# Fitting a nanobody to an SCP2 domain-containing protein

Our target was an SCP2 domain-containing protein from Candidatus Saccharibacteria.

Target sequence: MDQSEIKDFLLNFDAAEVRKDEENKLEIFEVNFDKLEKIWQEKMAGDLGDFERETGEKILSKITEGEEPKAIFAIIHDGSKPLKVEMKTGTQLARILREKESVVPSKLMSEREWNLIIGQGQVSAEELRDLLRLSYRLVCE

The site was mostly helical, with hydrophobic F51, L93, I96, L97, L131 and L134 lying among charged residues such as E54, E127, D130 and R137. Our binder was a 114-residue nanobody, numbered sequentially along its chain, as was the target.

Starting binder: QVQLVESGGGLVQAGGSLRLSCAASGSPLSRYDMGWYRQAPGKQRELVAAITFEGFTGYADSVKGRFTLSRDNAKNTVYLQMNSLKPEDTAVYYCNVMEKPPYWGQGTQVTVSS

Co-folded model of the target and the binder:
Amino acid sequence: MDQSEIKDFLLNFDAAEVRKDEENKLEIFEVNFDKLEKIWQEKMAGDLGDFERETGEKILSKITEGEEPKAIFAIIHDGSKPLKVEMKTGTQLARILREKESVVPSKLMSEREWNLIIGQGQVSAEELRDLLRLSYRLVCE
Amino acid sequence: QVQLVESGGGLVQAGGSLRLSCAASGSPLSRYDMGWYRQAPGKQRELVAAITFEGFTGYADSVKGRFTLSRDNAKNTVYLQMNSLKPEDTAVYYCNVMEKPPYWGQGTQVTVSS
């Protein structure tokens, strides 16, 4: 996947926003909890299956417990060659993932839970999409 | 509450294969991150393979290329196919739902003779 494809994928998540940090050449992808709350409150008022209702309950509970208006779930190093993408993977998976040479600890976020993935390496496009989905879930639920 | 039952362990010669199964009841496994852990005598339990809710699979270096984790949602079961077994793979193997708190099975003994 190239940078444009990854950016499009990330912006398709509910309540996803992007901002640029031009000084550090980063594109920072955040979830907006005010928007996410509105989205899920509307969904919860409608007809949901049991699994989707359970997901909404986790998300709304986390938003109620937190005070931050946004949270970062992905960072793209703008123009990097090879492309570098950072995401949250959680503590247990972070160690296994770093056994790949193209996966290193994040220096921008907590290295306990965040990894930097170097593109055109040992992580496929399908795997990258799954790890980005994981990051979004870990941040929101 | 999820209940997990491991099976498929046993005694096997080095170089052999085993397929471990972890059957779940109470909730669909497809909704969870799942792991296979092992614990050798005198050692701490270690994660050897994991599959996320989204479908990403990861493996410890000690088993990479030899072990394969898969999930069968229709049977509500995860599997660990273990090939080219070594005596160092001897351990009790546990499947786990990676929730807080985590749910563990009872474990299944794998013994690899030289």

All the structures and outcomes here came from computation, and none from measurement. Each design was built from, and compared with, the best so far, which we will call the reference. Substitutions were always in the binder.

## 1. F56S

F56S presumably left binding on par with the reference. This CDR2 phenylalanine had packed against target L97, E127 and L131, whereas serine only grazed the surface. Binder M98 picked up target L93, perhaps compensating. We kept phenylalanine.

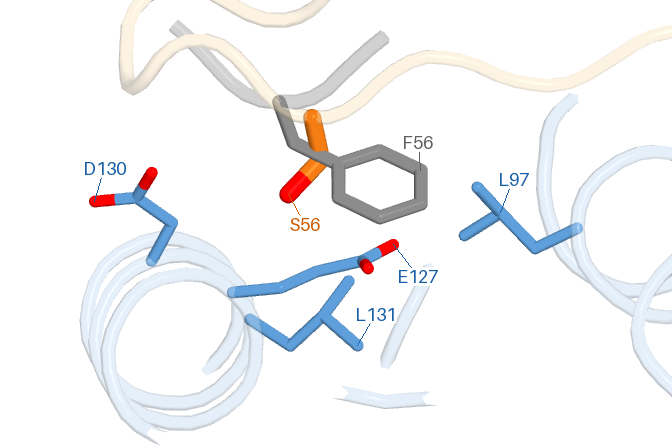
F56S beside target L97, E127, D130 and L131, with the old side chain gray, the new orange and the target's residues blue. Here and below, any dashes link polar atoms that lie close in one sampled model; the description keeps to bonds found in a majority of the models.

## 2. D33E

The model said D33E greatly weakened the interface. The CDR1 aspartate had formed a salt bridge with target R137, but with glutamate the binder could not be placed confidently. The charge was unchanged, so the extra methylene probably spoiled the geometry.

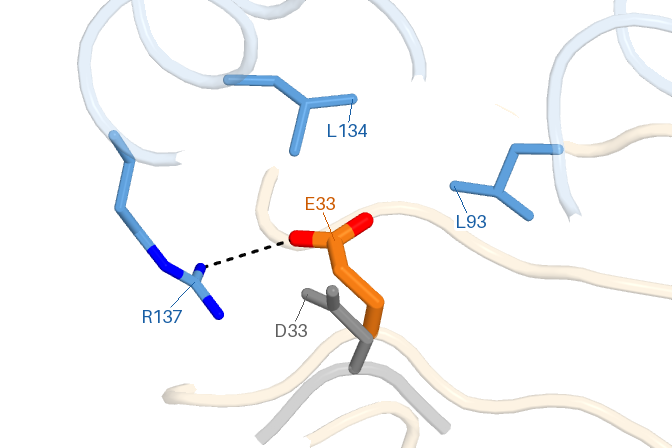
D33E near target L93, L134 and R137.

## 3. M98A

With M98A, predicted affinity increased. This CDR3 methionine had only brushed target Q92, and alanine made no lasting contact, while binder F56 gained packing against target L93. Removing a flexible side chain may have let the surfaces settle together. This became the reference.

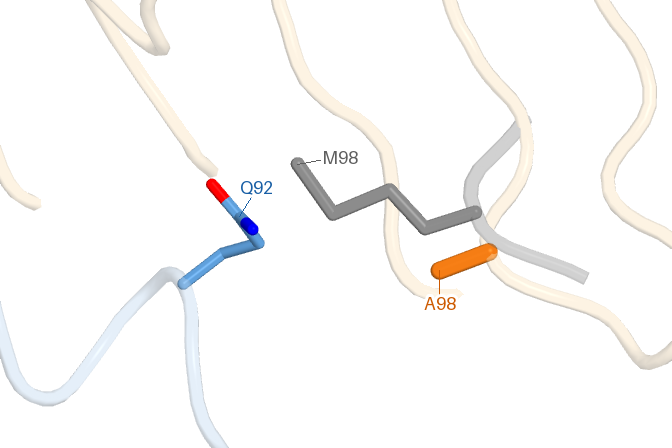
M98A near target Q92.

## 4. F56Y/Y59L

The F56Y/Y59L variant, modelled with the target, seemed no different as a binder. In CDR2, tyrosine preserved the phenylalanine's packing against target L93, L97, E127 and L131, as a similar ring might. Position 59 skimmed target I96 and E99 either way. Neither substitution was retained.

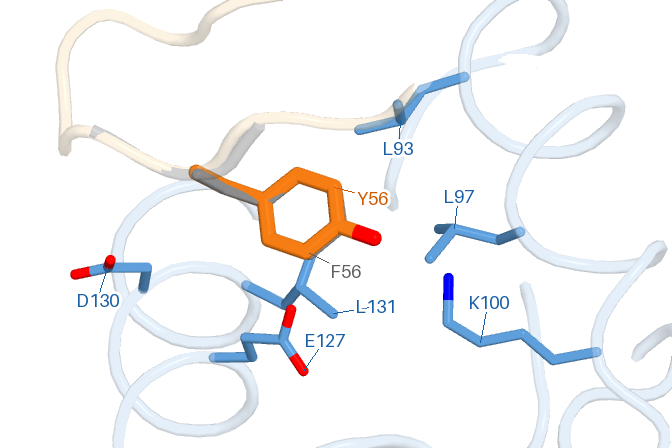
F56Y among target L93, L97, K100, E127, D130 and L131.

## 5. G55A

For predicted binding, G55A was a large step backward. Both residues made only glancing contact with target D130, so the contacts offered no explanation. Perhaps this part of CDR2 needed a backbone conformation that glycine adopts most easily.

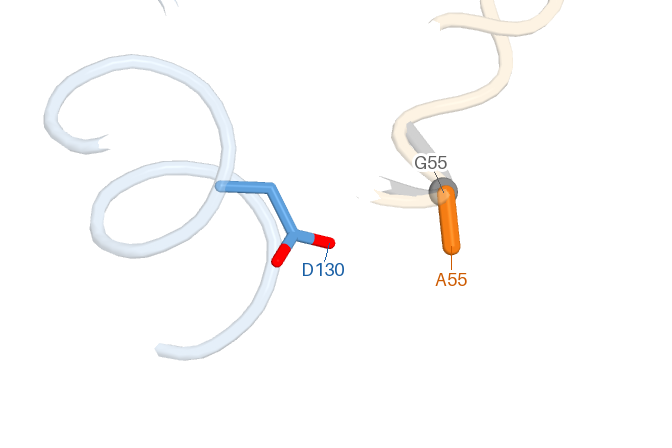
G55A beside target D130.

## 6. F53H

F53H loosened the binder's computed hold. The CDR2 phenylalanine had rested against target F51 and R137, and histidine kept only R137. A more polar ring may have been a poorer partner for the arginine's hydrocarbon stem.

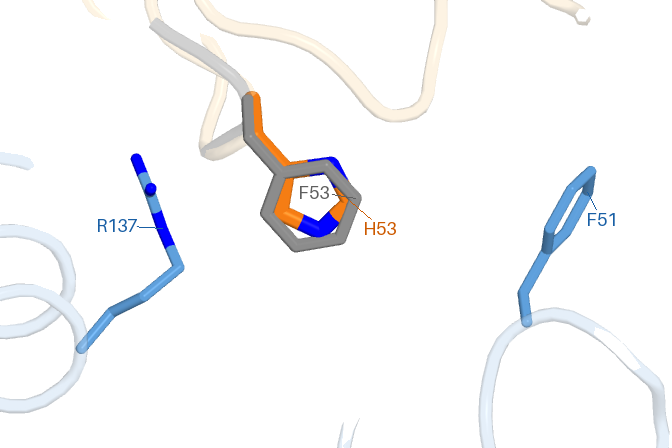
F53H with target F51 and R137.

## 7. E54I

E54I presumably made binding far inferior to the reference. This CDR2 glutamate had packed against target D130, R133 and L134 and formed a salt bridge with R137. Isoleucine yielded no reliable complex, suggesting that hydrophobic bulk could not replace the charge pairing.

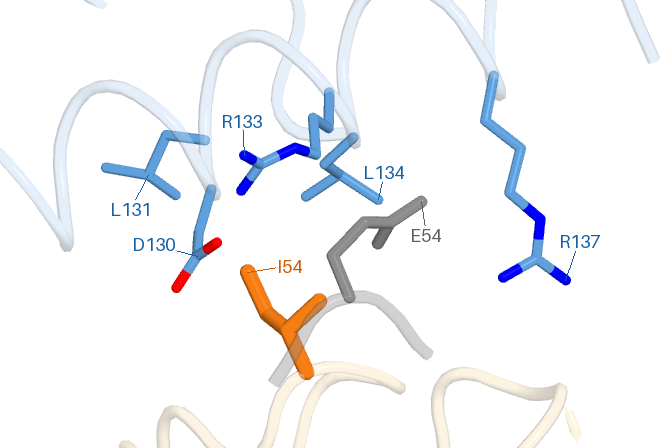
E54I near target D130, L131, R133, L134 and R137.

## 8. D33N/G55I

According to the model, D33N/G55I severely weakened the interface. Asparagine removed the charge paired with target R137, while isoleucine put a branched side chain where glycine had grazed target D130. No trustworthy pose emerged, and either substitution could have been responsible.

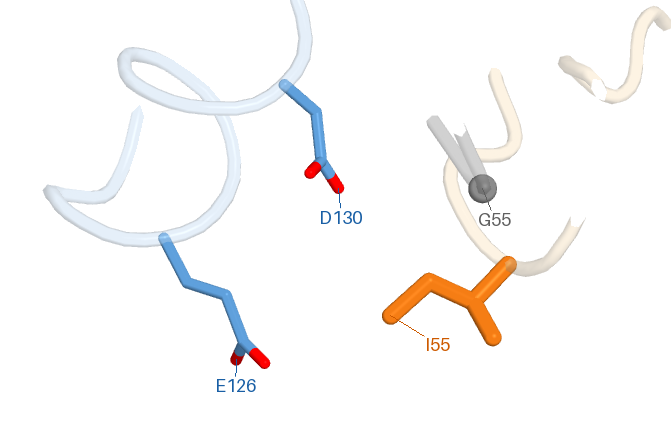
G55I, laid onto the earlier design's pose, near target E126 and D130.

## 9. F53I

Predicted affinity rose with F53I. Like histidine, isoleucine kept target R137 and lost F51, so that loss alone could not explain the histidine result. A compact, nonpolar side chain apparently suited this spot better. We carried F53I forward alongside M98A.

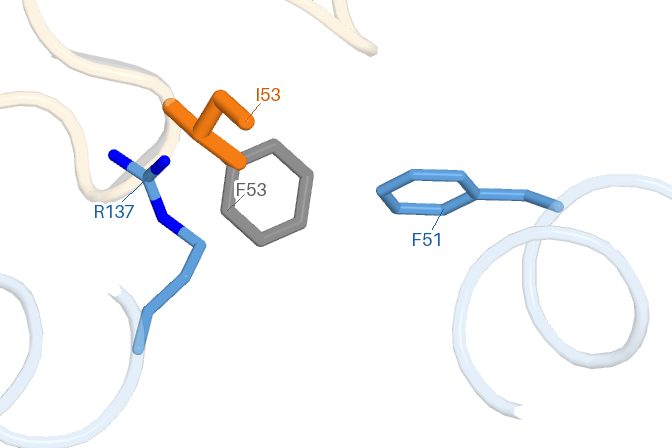
F53I with target F51 and R137.

## 10. D33S

Modelled in complex, D33S appeared to be a much weaker binder. Serine, short and neutral, could not replace the salt bridge to target R137, and the binder's placement became uncertain. Taken with glutamate, this suggested that both charge and length mattered.

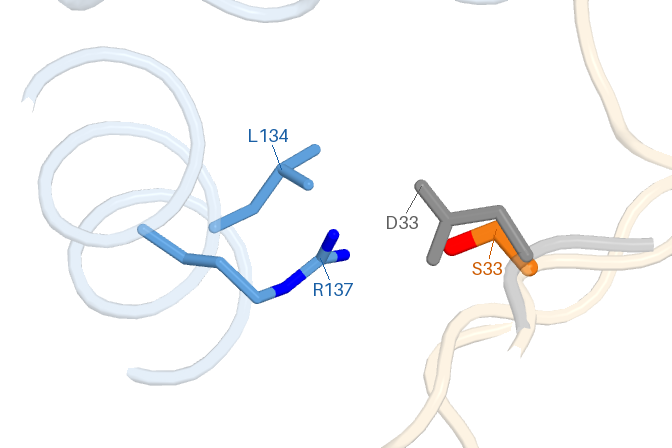
D33S, laid onto the earlier design's pose, near target L134 and R137.

## 11. T52W

T52W was a setback for predicted binding. The CDR2 threonine had packed against target L134, while tryptophan lay against Q92, L93 and I96 instead. Framework K64 gained a salt bridge to target E99, but binder R31 lost its bridge to target E54, and framework L47 left target I96. The large ring probably shifted the binder.

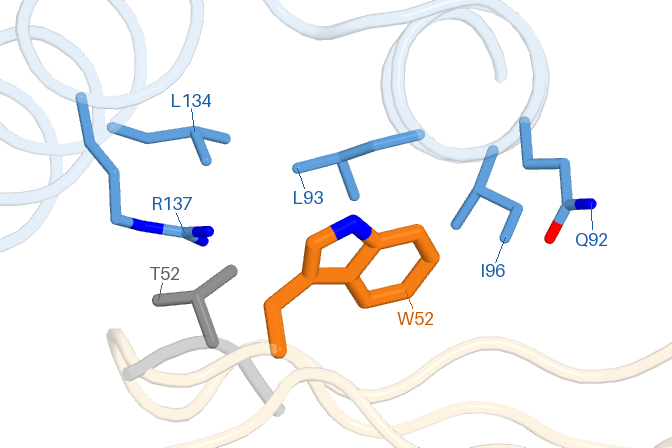
T52W among target Q92, L93, I96, L134 and R137.

## 12. F56M/Y59I

With F56M/Y59I, the modelled grip became much looser. Methionine kept target E127 and L131 and added D130, but gave up L93 and L97. Position 59 remained marginal. Lost leucine packing was a plausible cause, though serine had been tolerated at 56 and the two substitutions were not separated.

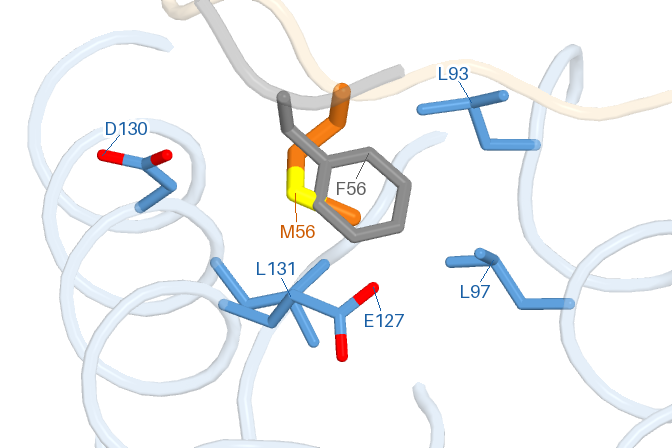
F56M near target L93, L97, E127, D130 and L131.

## 13. R31Y/F56P

R31Y/F56P presumably bound far less well than the reference. In CDR1, tyrosine kept the arginine's packing on target D50 and F51, but traded a salt bridge with target E54 for a hydrogen bond to the F51 backbone. Proline reached only target D130 and L131 and may have distorted CDR2. This design alone could not apportion the loss.

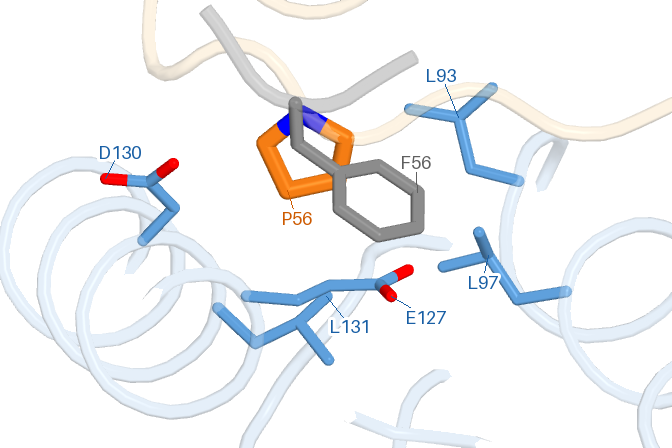
F56P near target L93, L97, E127, D130 and L131.

## 14. R31Y/A98L

The model said R31Y/A98L strengthened the interface. Tyrosine again replaced the salt bridge with a hydrogen bond to the backbone of target F51, now packing against target F51 and E54. Leucine only brushed target Q92, but its CDR3 neighbor, binder E99, gained packing on target G90 and hydrogen bonds to the backbone of T91 and Q92.

Neither substitution could take sole credit, though proline now looked the likelier culprit in the previous design. Both entered the reference.

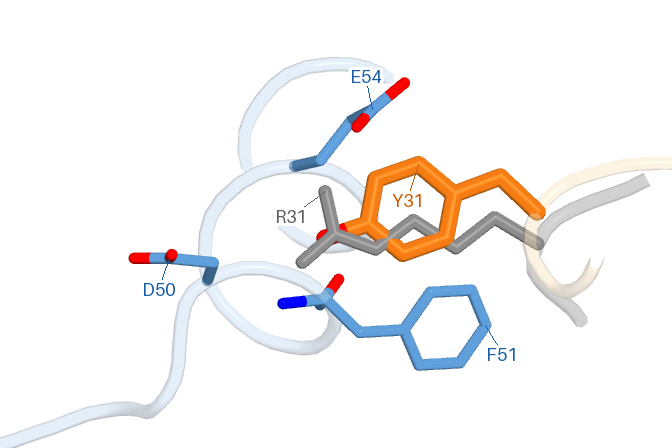
R31Y beside target D50, F51 and E54.

## 15. P102Q

Predicted affinity was maintained after P102Q. Neither residue at this CDR3 position held a steady contact with the target, which probably explained the indifference. Proline stayed.

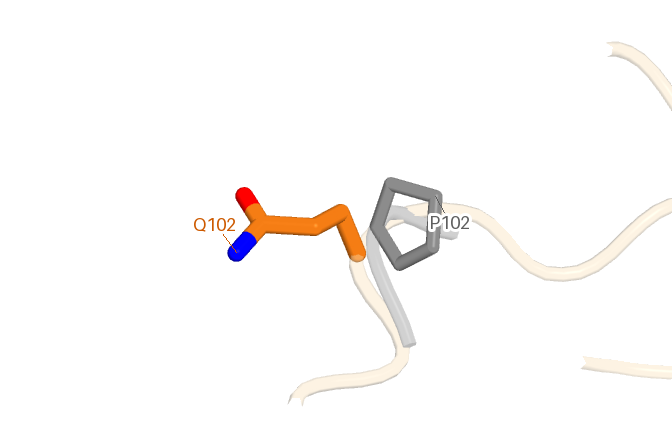
P102Q, with no target residue close enough to be drawn.

## 16. F56I

The modelled F56I variant seemed a weaker binder. Isoleucine packed against target D130 and L131 but missed L93, L97 and E127, and binder E99 lost its hold on target G90 and Q92. Given the earlier tolerance of serine, an awkward branched shape may have mattered as much as lost packing.

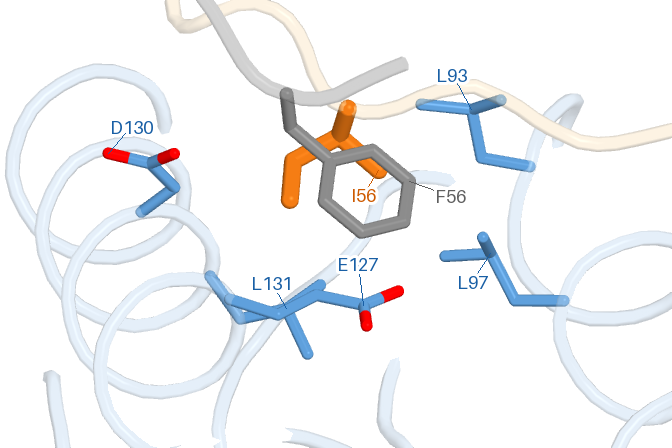
F56I near target L93, L97, E127, D130 and L131.

## 17. F56I/Y59W

In predicted binding, F56I/Y59W fell behind the reference. Isoleucine again reached only target D130 and L131, and tryptophan, despite its size, merely skimmed target I96 and E99. Binder L98 gained target L93, but framework D61 lost its backbone hydrogen bond to target E99. Tryptophan evidently did not rescue F56I.

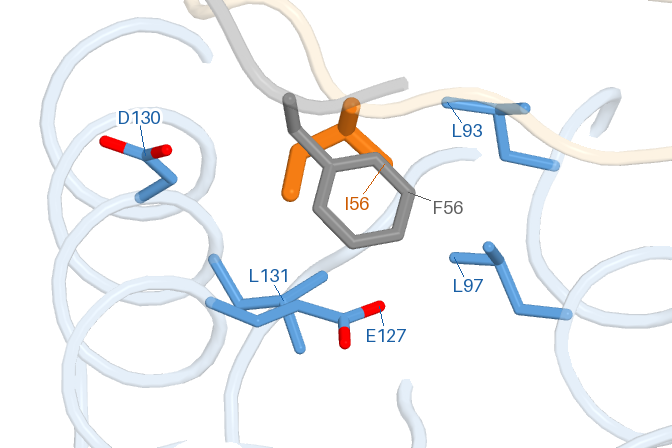
F56I in the double variant, near target L93, L97, E127, D130 and L131.

## 18. I53Y

I53Y made the computed hold far looser. Tyrosine kept target R137 and regained F51, so the contacts did not explain the drop. Across this position's variants, polar rings fared poorly, and the hydroxyl may have lacked room or a partner.

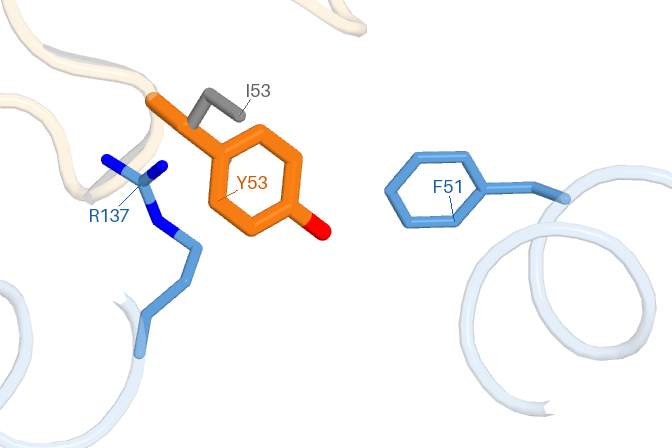
I53Y with target F51 and R137.

## What this target wanted

The best design was the fourteenth, carrying R31Y/F53I/M98L relative to the start. It was predicted to bind far better than the starting nanobody, with a confidently modelled interface.

Final binder: QVQLVESGGGLVQAGGSLRLSCAASGSPLSYYDMGWYRQAPGKQRELVAAITIEGFTGYADSVKGRFTLSRDNAKNTVYLQMNSLKPEDTAVYYCNVLEKPPYWGQGTQVTVSS

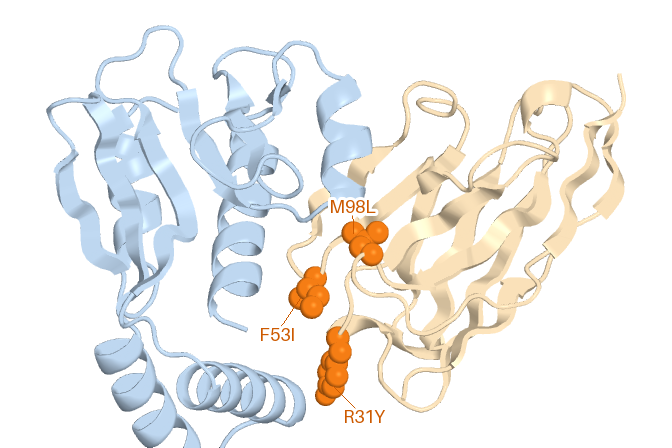
The final complex, with the target pale blue, the binder pale orange and side chains that differ from the start as orange spheres.

Above all, the predictions favored surrounding target R137 with two binder acids, D33 and E54, and a compact hydrophobic residue, I53. Nearby in CDR2, they favored small T52 against target L134, glycine at 55, and an aromatic ring at 56 spanning target L93, L97 and L131, although serine was tolerated there in the starting background.

They also favored binder Y31, beside target F51, together with L98, a combination in which binder E99 hydrogen-bonded to the backbone of target T91 and Q92. Framework L47 and D61 added contacts but were never varied, while positions 59 and 102 offered no evident gain.

The models argued against lengthening or neutralizing D33, removing the acid at 54, enlarging 52 or 55, and placing a polar ring at 53. At 56 they disfavored isoleucine and, less certainly because neither was tested alone, methionine and proline.